# A Helical Minibinder on a Streptomyces Carrier Domain

A phenylalanine at the end of a helix, separated by a glycine from another phenylalanine, marked this site on a carrier domain-containing protein from Streptomyces. Leucines and acidic side chains lay around it.

Target sequence: MSPGASEAYAAICTALTETFGFLESELRPGATFEELDIDSLALLEFALVMGAHLGVHSADTELRPGMTLGEAAEYVATLRSGAETAGTAARPERTPTG

Starting binder, a 90-residue minibinder: SILEQVRLIYEYMREFVKDDEDRERLEEVHEEIMEAFEEIQEQEDATDEDLLEVLEEFAEESPGNEAIQEFIKMLLSMVKFRIRRKKKRR

All structures and outcomes here were computed predictions, and none was measured in a laboratory. Each mutant was built on the current lead, the best design up to that point, and compared with it.

## The phenylalanine loop and the leucine face

The binder met the target with helices 1 and 4. The first mutant combined E4R in helix 1 with R85L in helix 4. E4 had grazed target H53, while R85 had rested on target F22 and formed a salt bridge with E26. The mutant was predicted to bind less avidly than the lead. No reliable pose emerged. Leucine could not have kept the salt bridge, but either replacement might have been responsible.

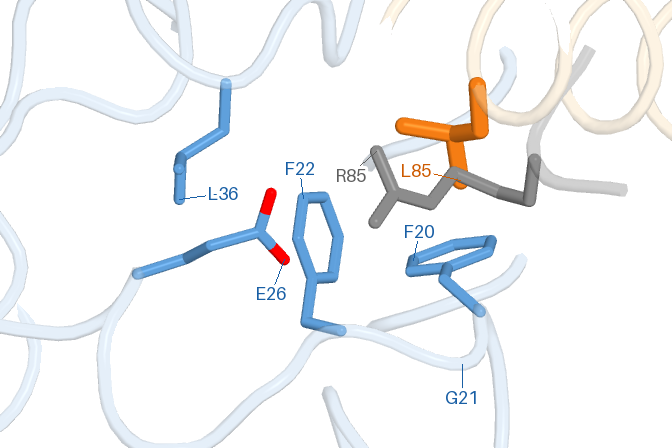
R85L near target F22 and E26, with the old side chain gray, the new one orange and target residues blue. In every panel, a dashed line is a polar contact in that particular model; a bond that most other predictions lack is treated as absent in the text.

R89N altered the end of helix 4, where arginine had hydrogen-bonded to the backbone of target G21. Predicted binding came out about the same. Asparagine only brushed target G21, L23 and E26, suggesting that the hydrogen bond was dispensable. The starting design remained the lead.

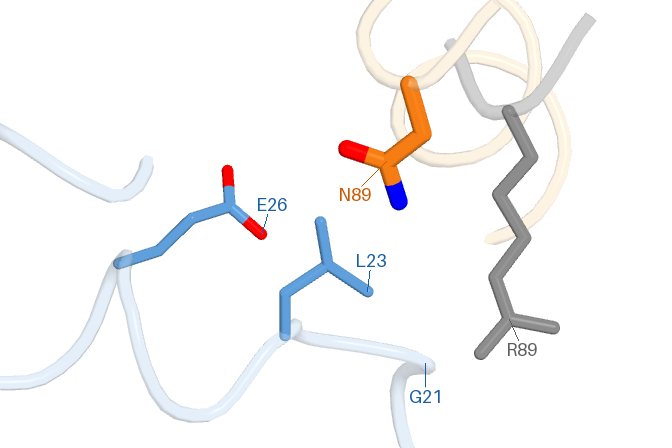
R89N beside target G21, L23 and E26.

M74R and R89F changed a methionine lying against target L41 and L44, along with the arginine bonded to G21. Modelled engagement was reduced, and the complex had no dependable pose. A charge among leucines was a plausible cause, though the phenylalanine could not be excluded.

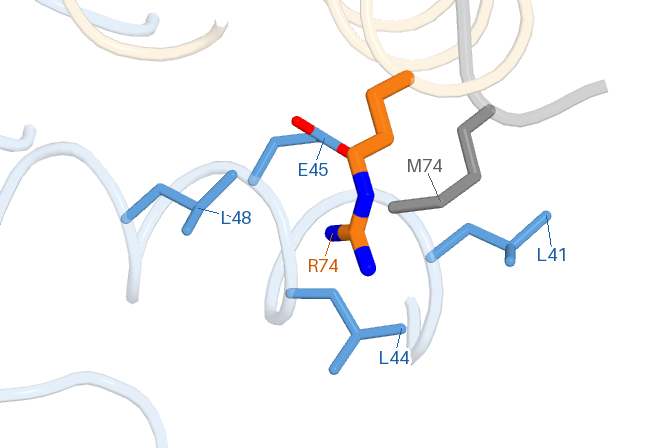
M74R facing target L41, L44, E45 and L48.

## The acidic rim

S77H and K88L replaced a serine touching target L41 and a lysine paired with target D37. Against the lead, this mutant was predicted to be better, and both replacements were carried forward. H77 hydrogen-bonded to target D39 and packed against L41 and A42. L88 made no lasting contact, and binder M78 lost a backbone hydrogen bond with target E45. Histidine, a ring with polar nitrogens, seemed suited to this border between acid and hydrocarbon, although its effect was not isolated.

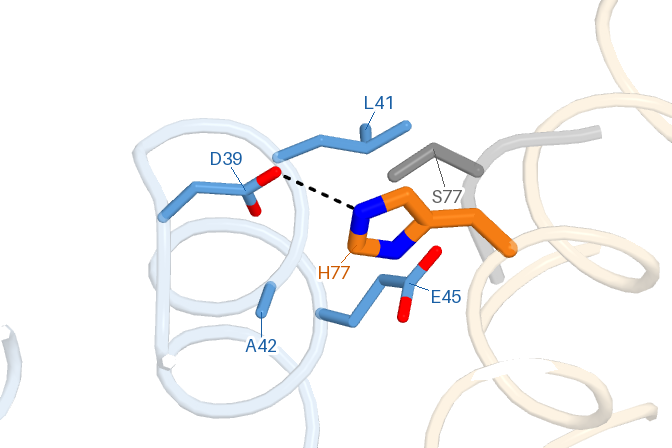
S77H among target D39, L41, A42 and E45.

Q5N and R85K shortened two side chains. In the new lead, Q5 had hydrogen-bonded to target T19 and touched T19 and V49, while R85 still met F22 and E26. The computed binding outlook was neutral, and the lead stood. N5 kept the hydrogen bond and the V49 contact, and K85 stayed on F22 without the salt bridge. Binder S1 gained a backbone hydrogen bond with target E18, while binder I9 left E45. The E26 salt bridge apparently was not essential here.

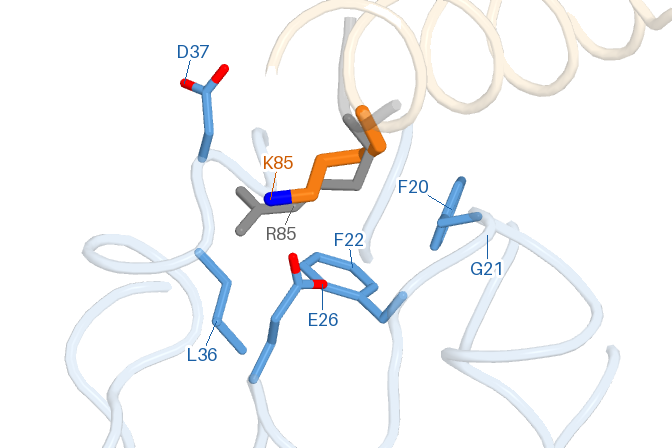
R85K near target F22, E26 and D37.

## Helix 4 across the aromatic patch

M78K came together with R89L. M78 had lain against target T19, and R89 by now reached the target's G21 backbone, L23 and E26. The mutant was expected to bind far less avidly. It could not be placed with confidence. Lysine may have been costly to bury near T19, while leucine could not have supplied arginine's polar bonds.

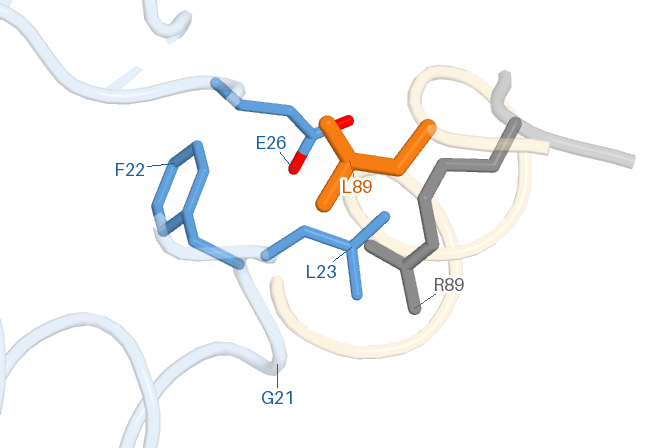
R89L, laid onto the lead's pose, near target G21, L23 and E26.

F81W and R85A changed the binder ring nestled among target F20, F22, D37 and I38, and the arginine spanning F22 and E26. Here the prediction was for weaker binding. W81 reached target A42 but lost F22, and A85 scarcely met F20 and G21. Binder R84 gained a salt bridge with target D37, while binder R82 lost its hold on the E18 backbone and F20. Uncovering F22 from both positions may have explained the decline.

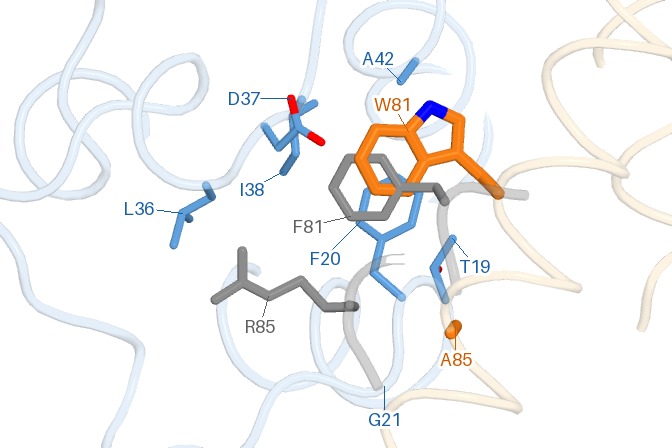
F81W and R85A near target F20, D37, I38 and A42.

R85S alone replaced the arginine that contacted target F22 and E26. Predicted engagement fell relative to the lead. Serine hydrogen-bonded to the backbone of target F20, and binder R84 again paired with D37, but these bonds evidently did not compensate. Given the earlier tolerance of lysine, position 85 seemed to need a long side chain over F22, probably a positive one.

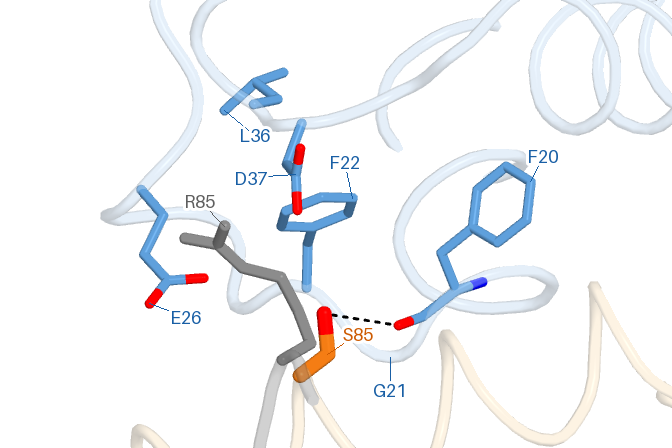
R85S near target F20, F22 and E26.

Y12F and M78Y altered a helix 1 tyrosine resting on target L44 and L48 and the methionine on T19. In the computed comparison, mutant and lead were equivalent, so neither replacement was kept. F12 held the same leucines, implying little need for the hydroxyl. Y78 packed against target T19 and F20 and hydrogen-bonded to the T19 backbone. Binder Q5 gained a bond to the backbone of target E45, while R89 lost its bond to G21. Position 78 evidently had room for a ring.

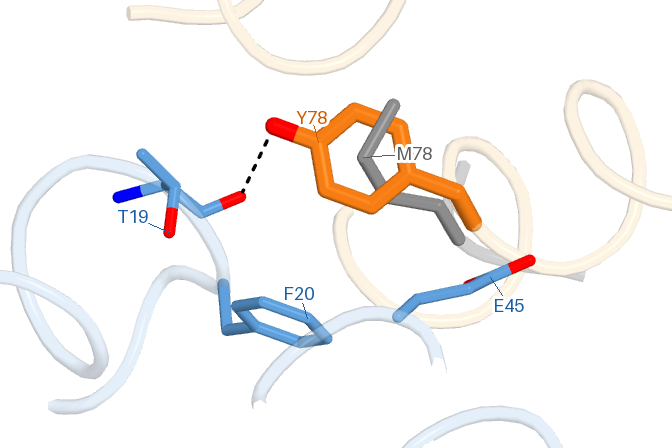
Y78 from the M78Y replacement beside target T19, F20 and E45.

## Helix 1 and its neighbors on helix 4

Y12T and F81H replaced the ring on target L44 and L48 and the ring among F20, F22, D37 and I38. The predicted outlook was strongly negative, with no trustworthy pose. Threonine was smaller and histidine more polar than their predecessors, so either hydrophobic contact, or both, could have suffered.

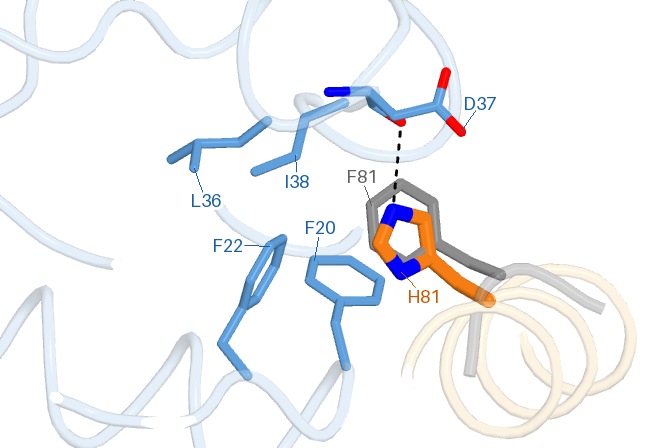
F81H among target F20, F22, D37 and I38.

I9K and R84I changed an isoleucine lying against target E45 and an arginine just within reach of target D37. This mutant was predicted to bind much less avidly than the lead. No convincing complex was obtained, despite the apparent promise of a lysine near a glutamate. The modest original contacts did not explain so large a loss.

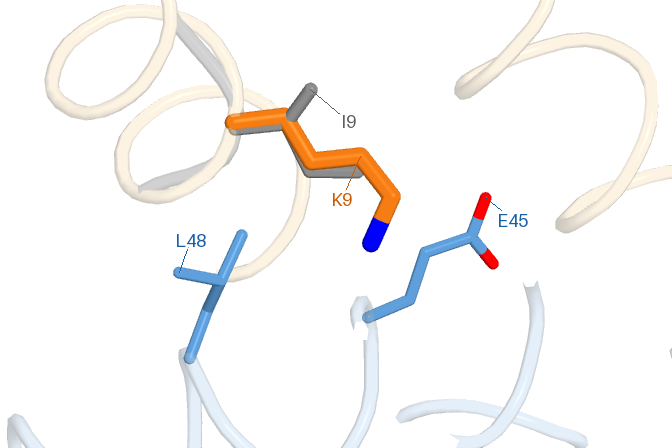
I9K, laid onto the lead's pose, near target E45 and L48.

M78K returned alongside R85K, replacing the methionine on target T19 and the arginine on F22 and E26. Computed binding turned out far worse, again without a reliable pose. R85K had been tolerated in another pairing, whereas both mutants containing M78K fared very poorly. Lysine at 78 was therefore the likelier cause, perhaps because its charge lay too near target F20.

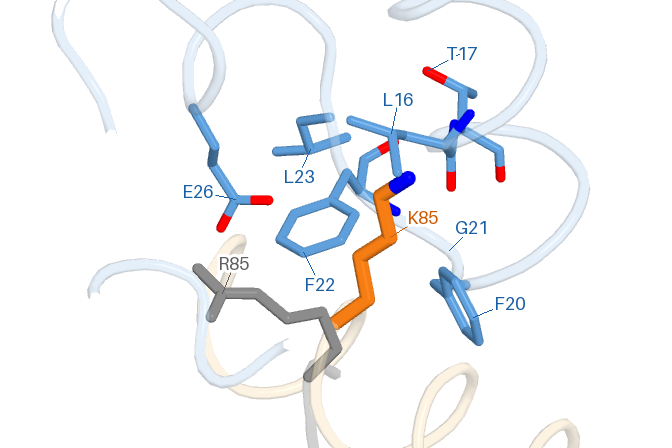
R85K, laid onto the lead's pose, near target F20, F22 and E26.

## The two ends of the helix 4 contact

K73F was combined with R89N. K73 had made no persistent contact, while R89 had engaged the target's G21 backbone, L23 and E26. Modelled engagement improved, and this mutant became the current lead. F73 packed against target L41, N89 touched L23 and hydrogen-bonded to E26, and binder R85 added a salt bridge with D37. Because R89N alone had been neutral in the starting design, covering L41 with a ring was the likelier source of the gain.

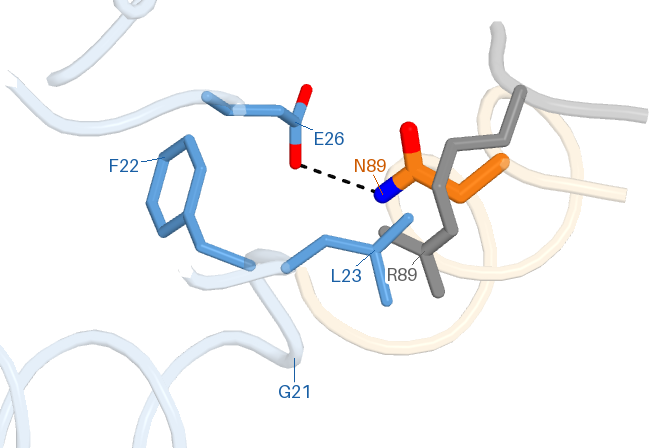
R89N beside target G21, F22, L23 and E26.

R85S was then paired with K86R. R85 had lain on target F20 and F22 and bridged to E26 and D37, whereas K86 had merely skimmed G21. Set against the lead, predicted binding was far worse. S85 bonded to the F20 backbone, and R86 found no steady partner. Binder R84 took up target D37, but Q5 lost its hydrogen bond to T19, R82 its packing on T19, and N89 its bond to E26. The result fitted the earlier cost of R85S, though K86R may have added to it.

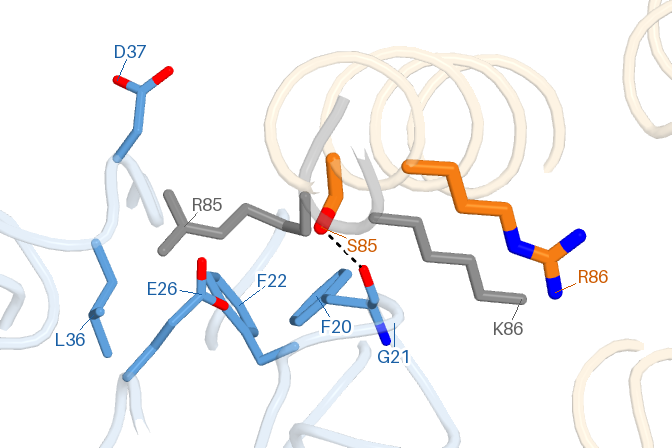
R85S and K86R near target F20, G21, F22 and E26.

N89Y replaced the asparagine that touched target L23 and hydrogen-bonded to E26. The predicted binding outlook was negative. Tyrosine kept L23 but not the bond to E26. Arginine and asparagine had both served here, suggesting that this edge preferred a polar side chain able to approach E26 over a bulky ring.

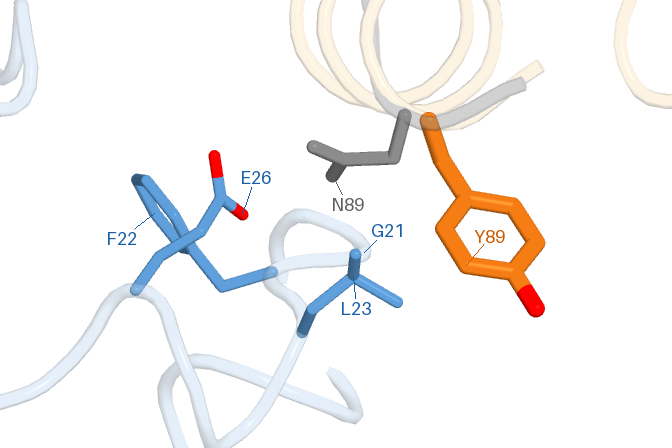
N89Y near target L23 and E26.

## A binder loop and the surface around target T19

D19S changed a binder loop residue with no steady target contact. The mutant was expected to bind just as the lead did, and it was not kept. Serine likewise stayed clear of the target, which probably explained the indifference.

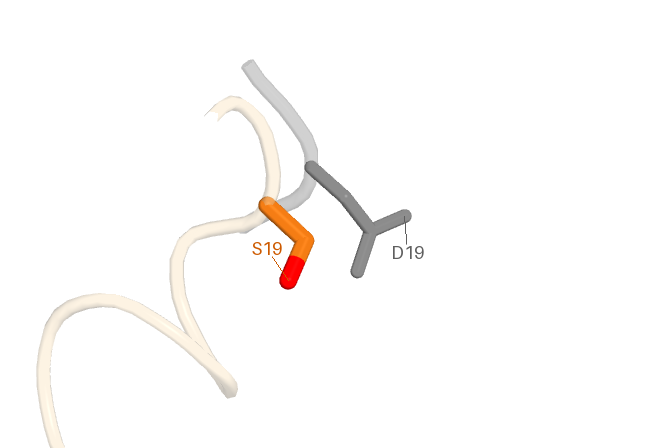
D19S, with no target residue close enough to be drawn.

M78A and F81I reduced the methionine on target T19 and the ring among F20, F22, D37 and I38. The prediction this time was weaker binding. A78 barely reached target F20 and E45, and I81 touched F20 and A42 but gave up F22, D37 and I38. Binder Q5 lost its hydrogen bond to T19, R82 its packing there, and R85 its bridge to D37. The smaller side chains probably left the patch underfilled, although their effects were not separated.

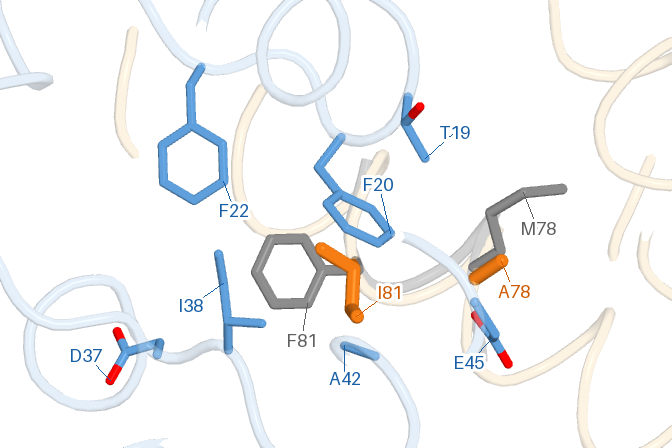
M78A and F81I near target T19, F20, F22 and I38.

Q5F replaced the helix 1 glutamine that had touched and hydrogen-bonded to target T19. Predicted engagement rose, and the mutant became the lead. F5 spread across target T19, E45 and V49, and binder M78 gained packing against F20 and E45. Broader nonpolar contact apparently outweighed the lost hydrogen bond.

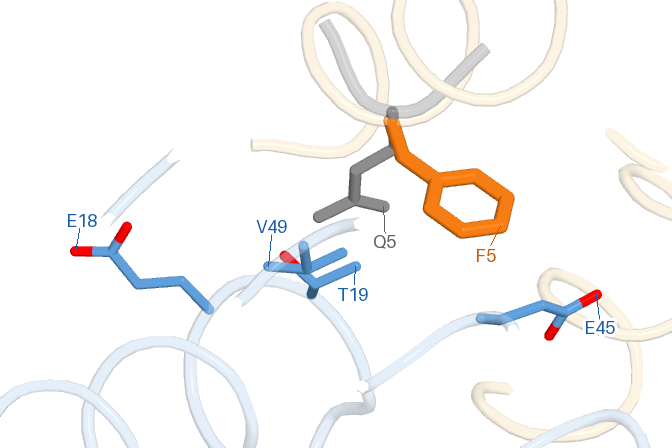
Q5F among target E18, T19, E45 and V49.

## What the target favored

That mutant was the best design overall, carrying Q5F, K73F, S77H, K88L and R89N. It was predicted to bind far better than the starting design, with a confidently modelled interface.

Final sequence: SILEFVRLIYEYMREFVKDDEDRERLEEVHEEIMEAFEEIQEQEDATDEDLLEVLEEFAEESPGNEAIQEFIFMLLHMVKFRIRRKKLNR

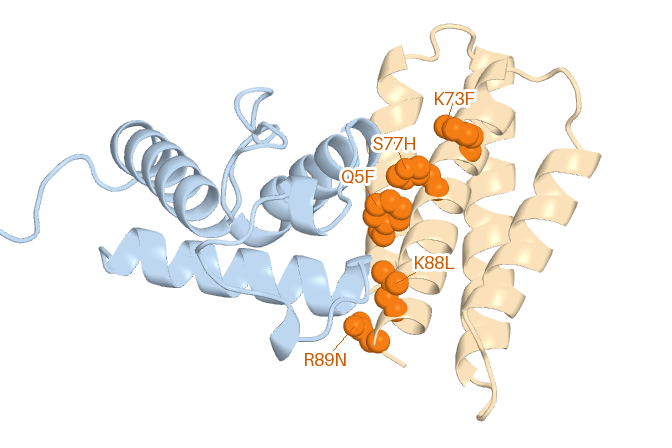
The whole final complex, with the target pale blue, the binder pale orange and side chains that differ from the start as orange spheres.

The predictions favored broad hydrophobic coverage. On helix 1, that meant F5 across target T19, E45 and V49, L8 against V49 and A52, and an aromatic residue at 12 over L44 and L48. On helix 4, it meant F73 on target L41, M74 on L44, methionine or tyrosine at 78 near T19 and F20, and F81 among F20, F22, D37 and I38.

Around this core they favored polar side chains that could also pack. H77 bonded to target D39 and E45, and R82 to the backbone of E18 and T19. Position 85 suited a long basic residue over target F22, and position 89 suited asparagine or arginine near E26.

The clearest things to avoid, by these predictions, were lysine at 78, serine at 85 and tyrosine at 89. Positive charges at 9 or 74, small residues at 12 or 78, and any departure from F81 were also suspect, though tested only in pairs.